# Fitting an antibody to a charged surface of a MarR regulator

A protein surface that mixes arginines with acidic residues poses a problem of placement: a charge that complements one side chain may repel its neighbor, and any polar group buried on binding needs a partner to replace water. The site examined here, on a MarR family transcriptional regulator from Rhodospirillaceae, had this character.

Target sequence: MPPPLPTTPVPALVLPQQRLLLQLVAMSGDIAVTHTAPSSILWRTLDECVAQRWVDRTEISPGVYKVTLRPRGRAIARAEEAGAPPGADT

Starting antibody Fv: VH: QVQLVQSGAEVKKPGSSVKVSCKASGGSLSNLVVSWVRQAPGQGLEWMGGILPLYGKTNYAQKFQGRVTITADESTSTAYMELSSLRSEDTAVYYCARLPEKEEGSDRSVWGKGTTVTVSS VL: QSVLTQPPSVSAAPGQKVTISCSGSSSNIGLNYVSWYQQLPGTAPKLLIYDDNKRPSGIPDRFSGSKSGTSATLGITGLQTGDEADYYCGTDDASLPYGQVFGGGTKLTVL

Co-folded model of the target and the binder:
């Protein structure tokens, strides 16, 4: 029998551009994005966050998507915010 | 309307490998995670692993790490799951599925019909 | 042993209401939306509820979901004999990128 798995989850790696996107949505509220070239860095970052189920991406008109945080994505944005230097409170 | 079409039932001997296919019909795999979930007879659902085909990113449940390999071929819209070193307790129905994501709504959360793999000597 | 805890079985008469519980932890139900699946005998699971309480197209409103803290509940009213099935909760966990952890399943018998 293999040893039991650890009871504490291993934190998922969050890339800088992913964290920035999550923080933007947390600070600004829902954002709207348009579909750009499929290989753009923005769209790849969004694809990855959607795949991790950190955000929802909903088409609100042809080629335009609303991005909203899911609870896990909000927790990620807040964890980095808590560890960063104090910024302007807006 | 997307459907996931899986390969047919397999009977295997202990120690061998099985490779199950999952083809998307009526759509593409490339921008959504494809998961593999198995269910032993009379048992519950167990997530084995998944792949984000557009970027080739995979993750596996710890229980299957080292024995499972998940791949995808975007040109044929087909994902594959290979399980090696089969044991009798690997006898199960193996499903491919897209688990719930709000991006495309619940109607793109779909399960294949399952592939029965029987491991016996 | 399932990560999420469900009762192994529930039963009620036709026309009645039943609830099925799903208990987890802060790393799964507490931080993530819950889905519910119906599995009729010999078939693949079918999504009943996503995002804690939303119904996919084609699921009647007698199926409902709710969540409080680290527990989720599936409610079924107006029970029909066709509701006899196994029911699973599922949700993300920080340890399973791309995947879900599942409950052990609840067998619903309509008597």
């Amino acid at each position: 029998m293999p040893p039991p798995l650890p009871t504490t989850p291993v934190p998922a790696l969050v890339l800088p551009q992913q964290r920035l996107l999550l923080q933007l949505v947390a600070m600004s509220g829902d954002i709207a994005v348009t579909h750009t070239a499929p290989s753009s860095i923005l769209w790849r970052t969004l694809d990855e966050c959607v795949a991790q189920r950190w955000v929802d991406r909903t088409e609100i008109s042809p080629g335009v998507y609303k991005v909203t945080l899911r609870p896990r994505g909000r927790a990620i944005a807040r964890a980095e915010e808590a560890g960063a230097p104090p910024g302007a409170d807006t | 309307q997307v459907q996931l079409v899986q390969s047919g039932a397999e009977v295997k001997k202990p120690g061998s490998s099985v490779k199950v296919s999952c083809k998307a019909s009526g759509g593409s795999l490339s921008n959504l995670v494809v998961s593999w979930v198995r269910q032993a007879p009379g048992q519950g659902l167990e997530w084995m692993g998944g792949i984000l085909p557009l970027y080739g990113k995979t993750n596996y449940a710890q229980k299957f790490q080292g024995r499972v390999t998940i791949t995808a071929d975007e040109s044929t819209s087909t994902a594959y799951m290979e399980l090696s070193s089969l044991r009798s307790e690997d006898t199960a129905v193996y499903y491919c599925a897209r688990l719930p994501e709000k991006e495309e709504g619940s109607d793109r959360s779909v399960w294949g019909k399952g592939t029965t793999v029987t491991v016996s000597s | 042993q399932s990560v999420l805890t469900q009762p192994p079985s529930v039963s009620a008469a036709p026309g009645q209401k039943v609830t099925i519980s799903c208990s987890g932890s802060s790393s799964n139900i507490g931080l993530n939306y819950v889905s519910w699946y119906q599995q009729l005998p010999g078939t693949a699971p079918k999504l009943l509820i996503y995002d804690d309480n939303k119904r996919p197209s084609g699921i009647p409103d007698r199926f409902s979901g709710s969540k409080s803290g680290t527990s989720a509940t599936l409610g079924i009213t107006g029970l029909q004999t066709g509701d006899e099935a196994d029911y699973y909760c599922g949700t993300d966990d920080a340890s399973l990128p791309y995947g879900q952890v599942f409950g052990g399943g609840t067998k619903l018998t309509v008597l």

Residues were numbered sequentially along each chain. All structures were modeled, and the effects on binding are estimates that no experiment has tested. Each variant was built from, and compared with, the reference, meaning the best design up to that point.

## Light-chain D to E at position 92

In CDR-L3, light-chain D92 lay against target R53 and formed a salt bridge with it. Changing D to E gave a much lower predicted affinity, and the variant could not be placed reliably on the target. Since the charge was retained, the extra methylene probably spoiled the fit.

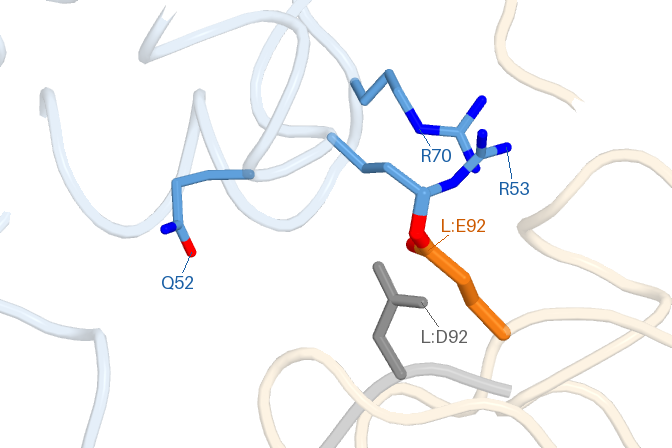
Light-chain D to E at position 92 near target Q52, R53 and R70, with the old side chain gray, the new one orange and target residues blue. Here and below, any dashes link polar atoms that lie close in one sampled model; the text counts only contacts that most of the models share.

## Light-chain N to L at position 32 and D to F at position 92

Light-chain N32, in CDR-L1, grazed target R72, while D92 paired with target R53. Replacing both with hydrophobic residues was predicted to weaken binding greatly, and no dependable binding mode emerged. Loss of the salt bridge was a plausible cause, although the two changes could not be separated.

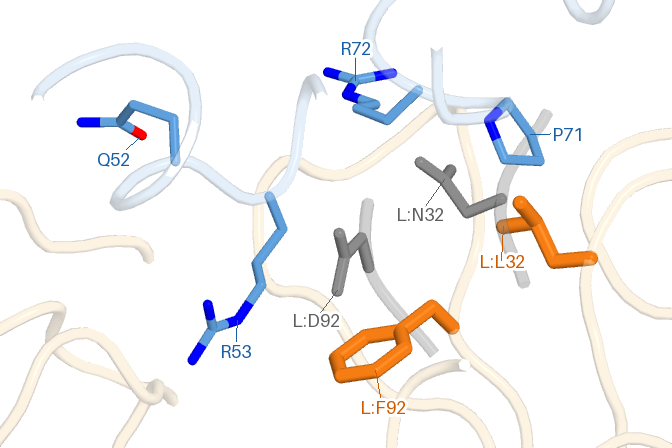
Light-chain N to L at 32 and D to F at 92, with target Q52, R53, P71 and R72.

## Light-chain D to Q at position 92

This variant exchanged the acidic partner of target R53 for a neutral amide. The change was predicted to destabilize the complex severely, leaving its geometry uncertain. Hydrogen-bonding capacity apparently could not substitute for a short, charged side chain.

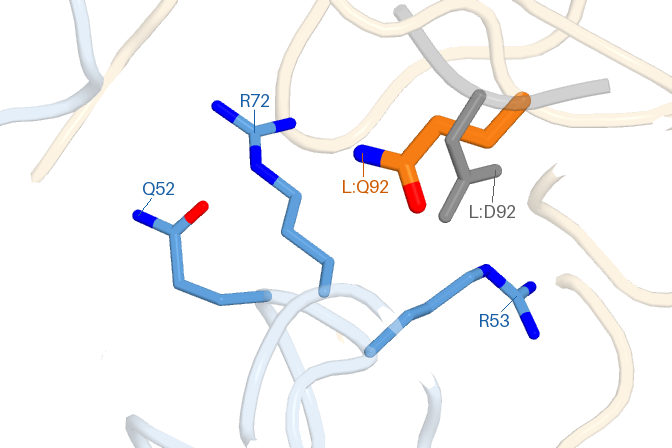
Light-chain D to Q at 92, with target Q52, R53 and R72.

## Light-chain Y to P at position 98

Light-chain Y98, in CDR-L3, rested on target A51 and Q52 and made a backbone hydrogen bond to R53. With proline there, predicted affinity was far lower and no arrangement was credible. Proline removes the aromatic surface and constrains the backbone, and either could have disrupted these contacts.

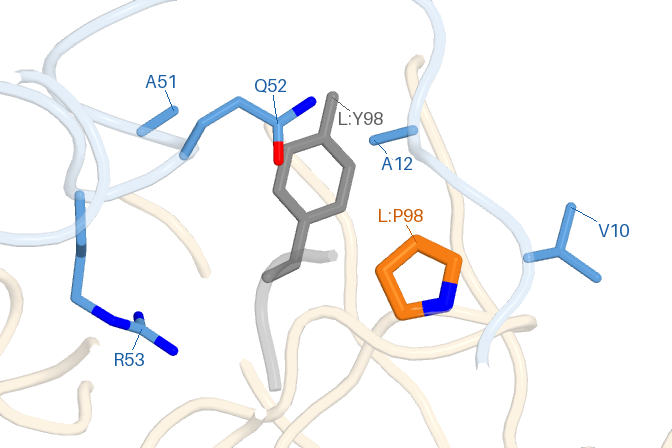
Light-chain Y to P at 98, overlaid on the reference pose, with target A51, Q52 and R53.

## Heavy-chain Y to F at position 55

In CDR-H2, heavy-chain Y55 lay against target R44 and D47 and hydrogen-bonded to D47. Removing only its hydroxyl was predicted to weaken binding sharply, and the model found no reliable placement. The ring alone seemed insufficient, probably because D47 needed a hydrogen-bond donor.

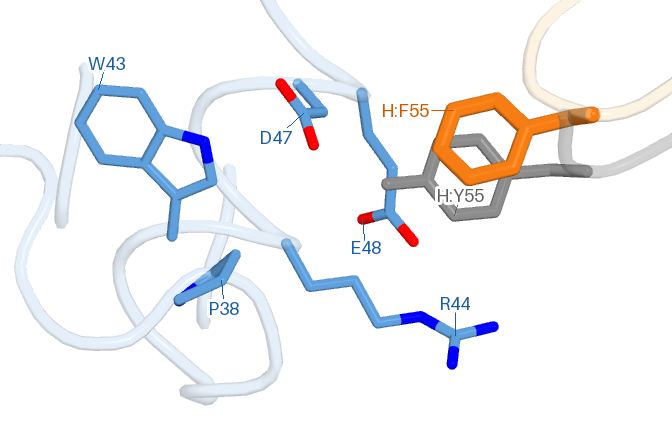
Heavy-chain Y to F at 55, with target W43, R44, D47 and E48.

## Light-chain D to H at position 51

Light-chain D51, in CDR-L2, formed a salt bridge with target R70 but also sat near the like-charged target D56. Histidine gave a much lower predicted affinity and an unresolved binding mode. The attraction to R70 presumably mattered more than any repulsion from D56.

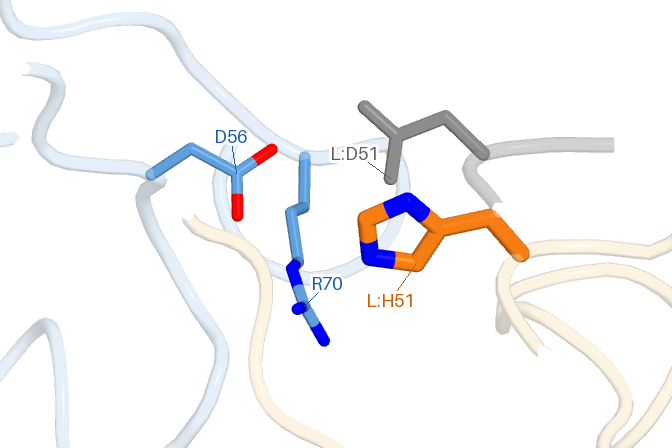
Light-chain D to H at 51, with target D56 and R70.

## Heavy-chain L to K at position 54

Heavy-chain L54, in CDR-H2, made only slight contact with target D47. Lysine was predicted to strengthen binding, and this variant became the reference. K54 formed a salt bridge with D47, so the gain likely came from giving the carboxylate a complementary charge in place of a nonpolar neighbor.

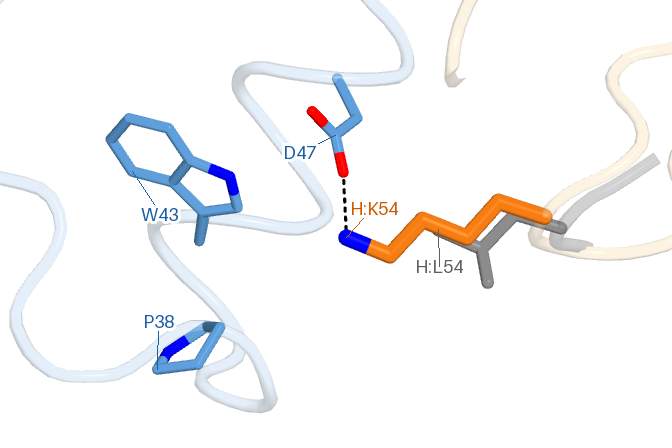
Heavy-chain L to K at 54, with target P38, W43 and D47.

## Heavy-chain E to V at position 101

In the new reference, heavy-chain E101 of CDR-H3 brushed target V50 and R53. Predicted affinity was higher with valine, which was carried forward. V101 itself only grazed V50, but heavy-chain K102 gained a salt bridge with target D56, light-chain S27 a backbone hydrogen bond to target R72, and light-chain L31 a packing contact with R72. The benefit may have been indirect, with the loops settling differently once a poorly paired charge was gone.

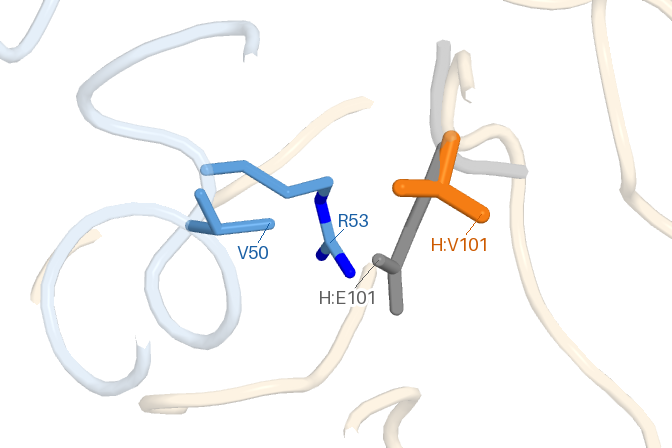
Heavy-chain E to V at 101, with target V50 and R53.

## Light-chain Y to R at position 33 and P to V at position 97

Light-chain Y33, in CDR-L1, lay against target R70 and P71, and P97, in CDR-L3, against target A12. Together, the changes were predicted to destabilize the complex markedly. The antibody shifted: R33 paired with target D56 but sat against the like-charged R70, and V97 met target Q52. Heavy-chain L52 reached target E48, while the contacts gained with V101 disappeared. Repulsion from R70 or loss of proline's rigidity may have been responsible.

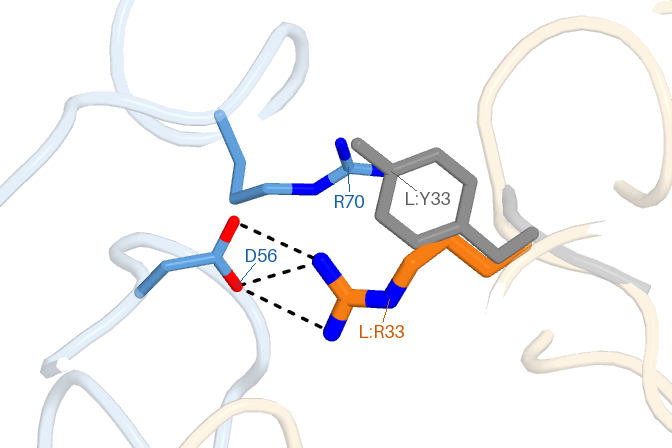
Light-chain Y to R at 33, with target D56 and R70 and the reference overlaid on the new pose.

## Light-chain D to W at position 92

Here a large indole replaced the carboxylate that paired with target R53. Predicted affinity fell steeply, and the complex could not be modeled with confidence. As with E, F and Q, the result suggested that this position needed both the charge and the short reach of aspartate.

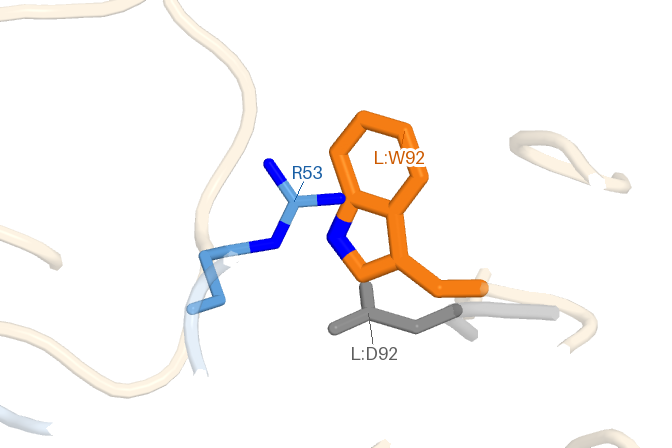
Light-chain D to W at 92, overlaid on the reference pose, with target R53.

## Heavy-chain G to D at position 105 and light-chain Y to F at position 33

Heavy-chain G105, in CDR-H3, lightly touched target T58, and light-chain Y33 contacted target R70 and P71. This pair of changes was predicted to weaken binding. F33 kept both contacts, whereas D105 found no stable partner. Heavy-chain E104 moved against target T58 and away from E59, but the heavy-chain K102 salt bridge and light-chain S27 hydrogen bond were lost. Replacing glycine may have reshaped CDR-H3, though the missing hydroxyl could also have contributed.

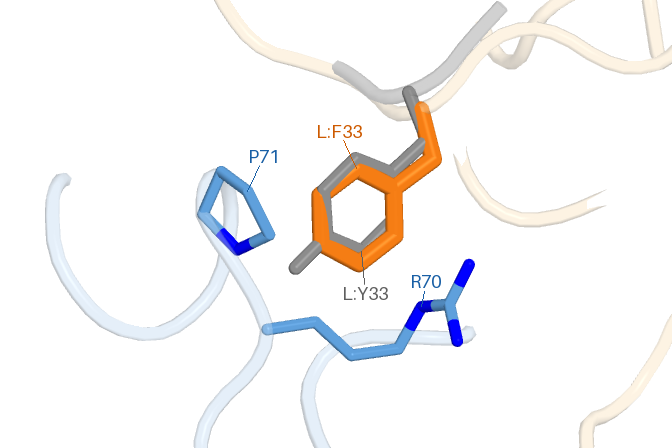
Light-chain Y to F at 33, with target R70 and P71.

## Light-chain L to V at position 31

Light-chain L31, in CDR-L1, touched target R72 and shared a backbone-to-backbone hydrogen bond with it. Valine left predicted affinity essentially unchanged, and leucine was retained. The backbone bond survived, while the packing contact and the light-chain S27 bond to R72 did not, suggesting that those two contributed little.

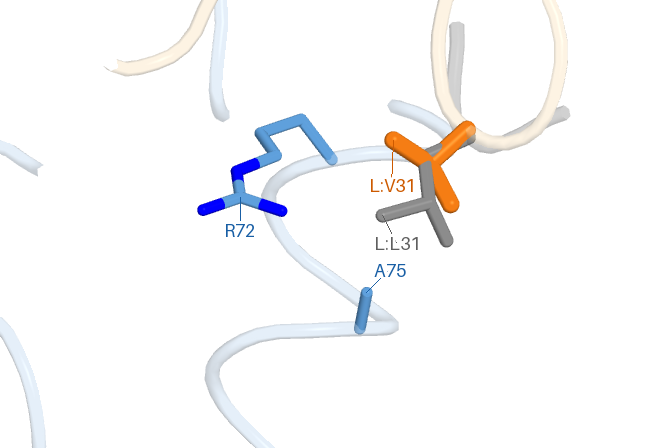
Light-chain L to V at 31, with target R72 and A75.

## Heavy-chain L to F at position 52 and K to Y at position 57

In CDR-H2, heavy-chain L52 rested on target A51, while K57, initially paired with target E48, no longer made a steady contact. The two aromatic replacements were predicted to stabilize the complex, and both entered the reference.

The antibody adopted a shifted position. F52 covered target D47 and A51, and Y57 lay against target T8, V10, P11 and E48, hydrogen-bonding to R44 and E48. Heavy-chain G56 made a backbone hydrogen bond with target T8, while heavy-chain T58 and K54 settled against target T7 and D47, respectively. Engaging the target's N-terminal loop apparently outweighed losing the heavy-chain K102 salt bridge and light-chain S27 bond, although neither change could be credited alone.

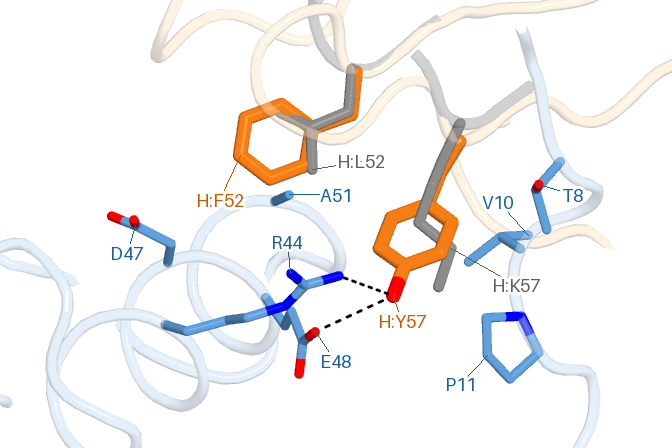
Heavy-chain L to F at 52 and K to Y at 57, with target T8, V10, P11, R44, D47, E48 and A51 and the previous design overlaid on the new pose.

## Heavy-chain N to W at position 59 and light-chain N to K at position 32

Heavy-chain N59, in CDR-H2, contacted target V10, and light-chain N32 skimmed target R72. The double variant had a far lower predicted affinity and no trustworthy placement. Tryptophan may have crowded V10, or lysine may have been repelled by R72; no contacts were available to distinguish these explanations.

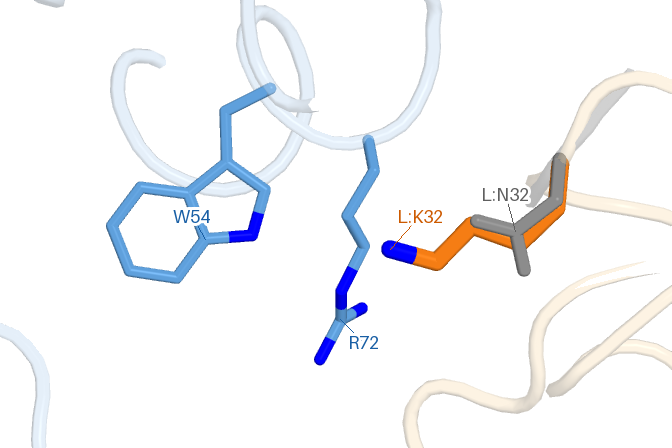
Light-chain N to K at 32, overlaid on the reference pose, with target W54 and R72.

## Heavy-chain Y to L at position 57

Heavy-chain Y57 linked the target's N-terminal loop to its helical residues R44 and E48. Leucine was predicted to weaken binding substantially. The antibody shifted, L57 only grazed R44 and E48, and the packing and backbone contacts recently gained by heavy-chain K54, G56 and T58 vanished. A salt bridge between heavy-chain E103 and target R57 did not compensate. Tyrosine's ring and hydroxyl probably held this arrangement together.

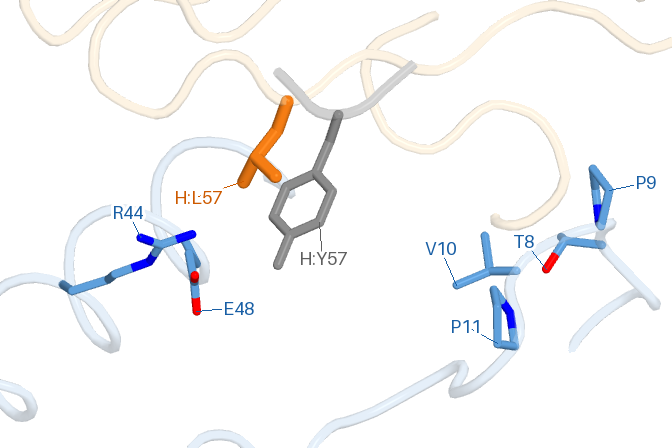
Heavy-chain Y to L at 57, with target T8, V10, P11, R44 and E48.

## The resulting design and the target's preferences

The best design carried four heavy-chain changes: L to F at position 52, L to K at position 54, K to Y at position 57 and E to V at position 101. Its predicted affinity was much higher than that of the starting antibody, and its interface was modeled with confidence.

Final sequence: VH: QVQLVQSGAEVKKPGSSVKVSCKASGGSLSNLVVSWVRQAPGQGLEWMGGIFPKYGYTNYAQKFQGRVTITADESTSTAYMELSSLRSEDTAVYYCARLPVKEEGSDRSVWGKGTTVTVSS VL: QSVLTQPPSVSAAPGQKVTISCSGSSSNIGLNYVSWYQQLPGTAPKLLIYDDNKRPSGIPDRFSGSKSGTSATLGITGLQTGDEADYYCGTDDASLPYGQVFGGGTKLTVL

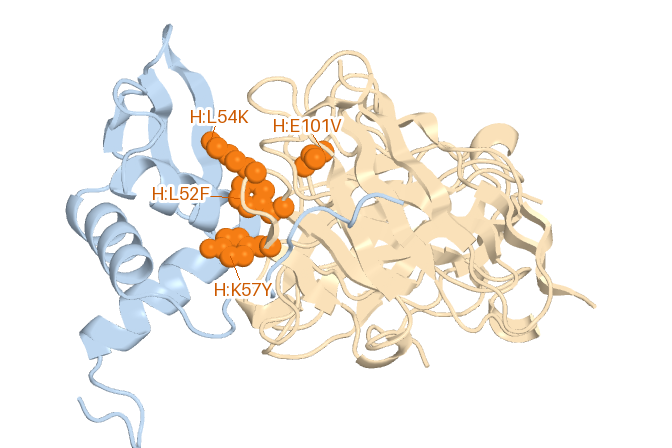
The final complex, with the target pale blue, the antibody pale orange and the changed side chains as orange spheres.

The predictions favored short acidic residues at light-chain positions 92 and 51, facing target R53 and R70, and Y98 in that chain against target A51 and Q52. On the heavy chain, they favored a positive charge at 54 and a tyrosine at 55 for target D47, with another tyrosine at 57 joining the N-terminal loop to R44 and E48. F52 accompanied that arrangement, and valine was preferred to glutamate at 101. Light-chain position 31 bonded through its backbone and tolerated a smaller side chain.

The models disfavored lengthening or neutralizing light-chain D92, replacing light-chain D51 with histidine or Y98 with proline, removing the hydroxyl of heavy-chain Y55, and making heavy-chain position 57 a leucine. More tentatively, because the evidence came from paired changes, they argued against positive charges beside target R70 and R72 and against bulk at heavy-chain position 59.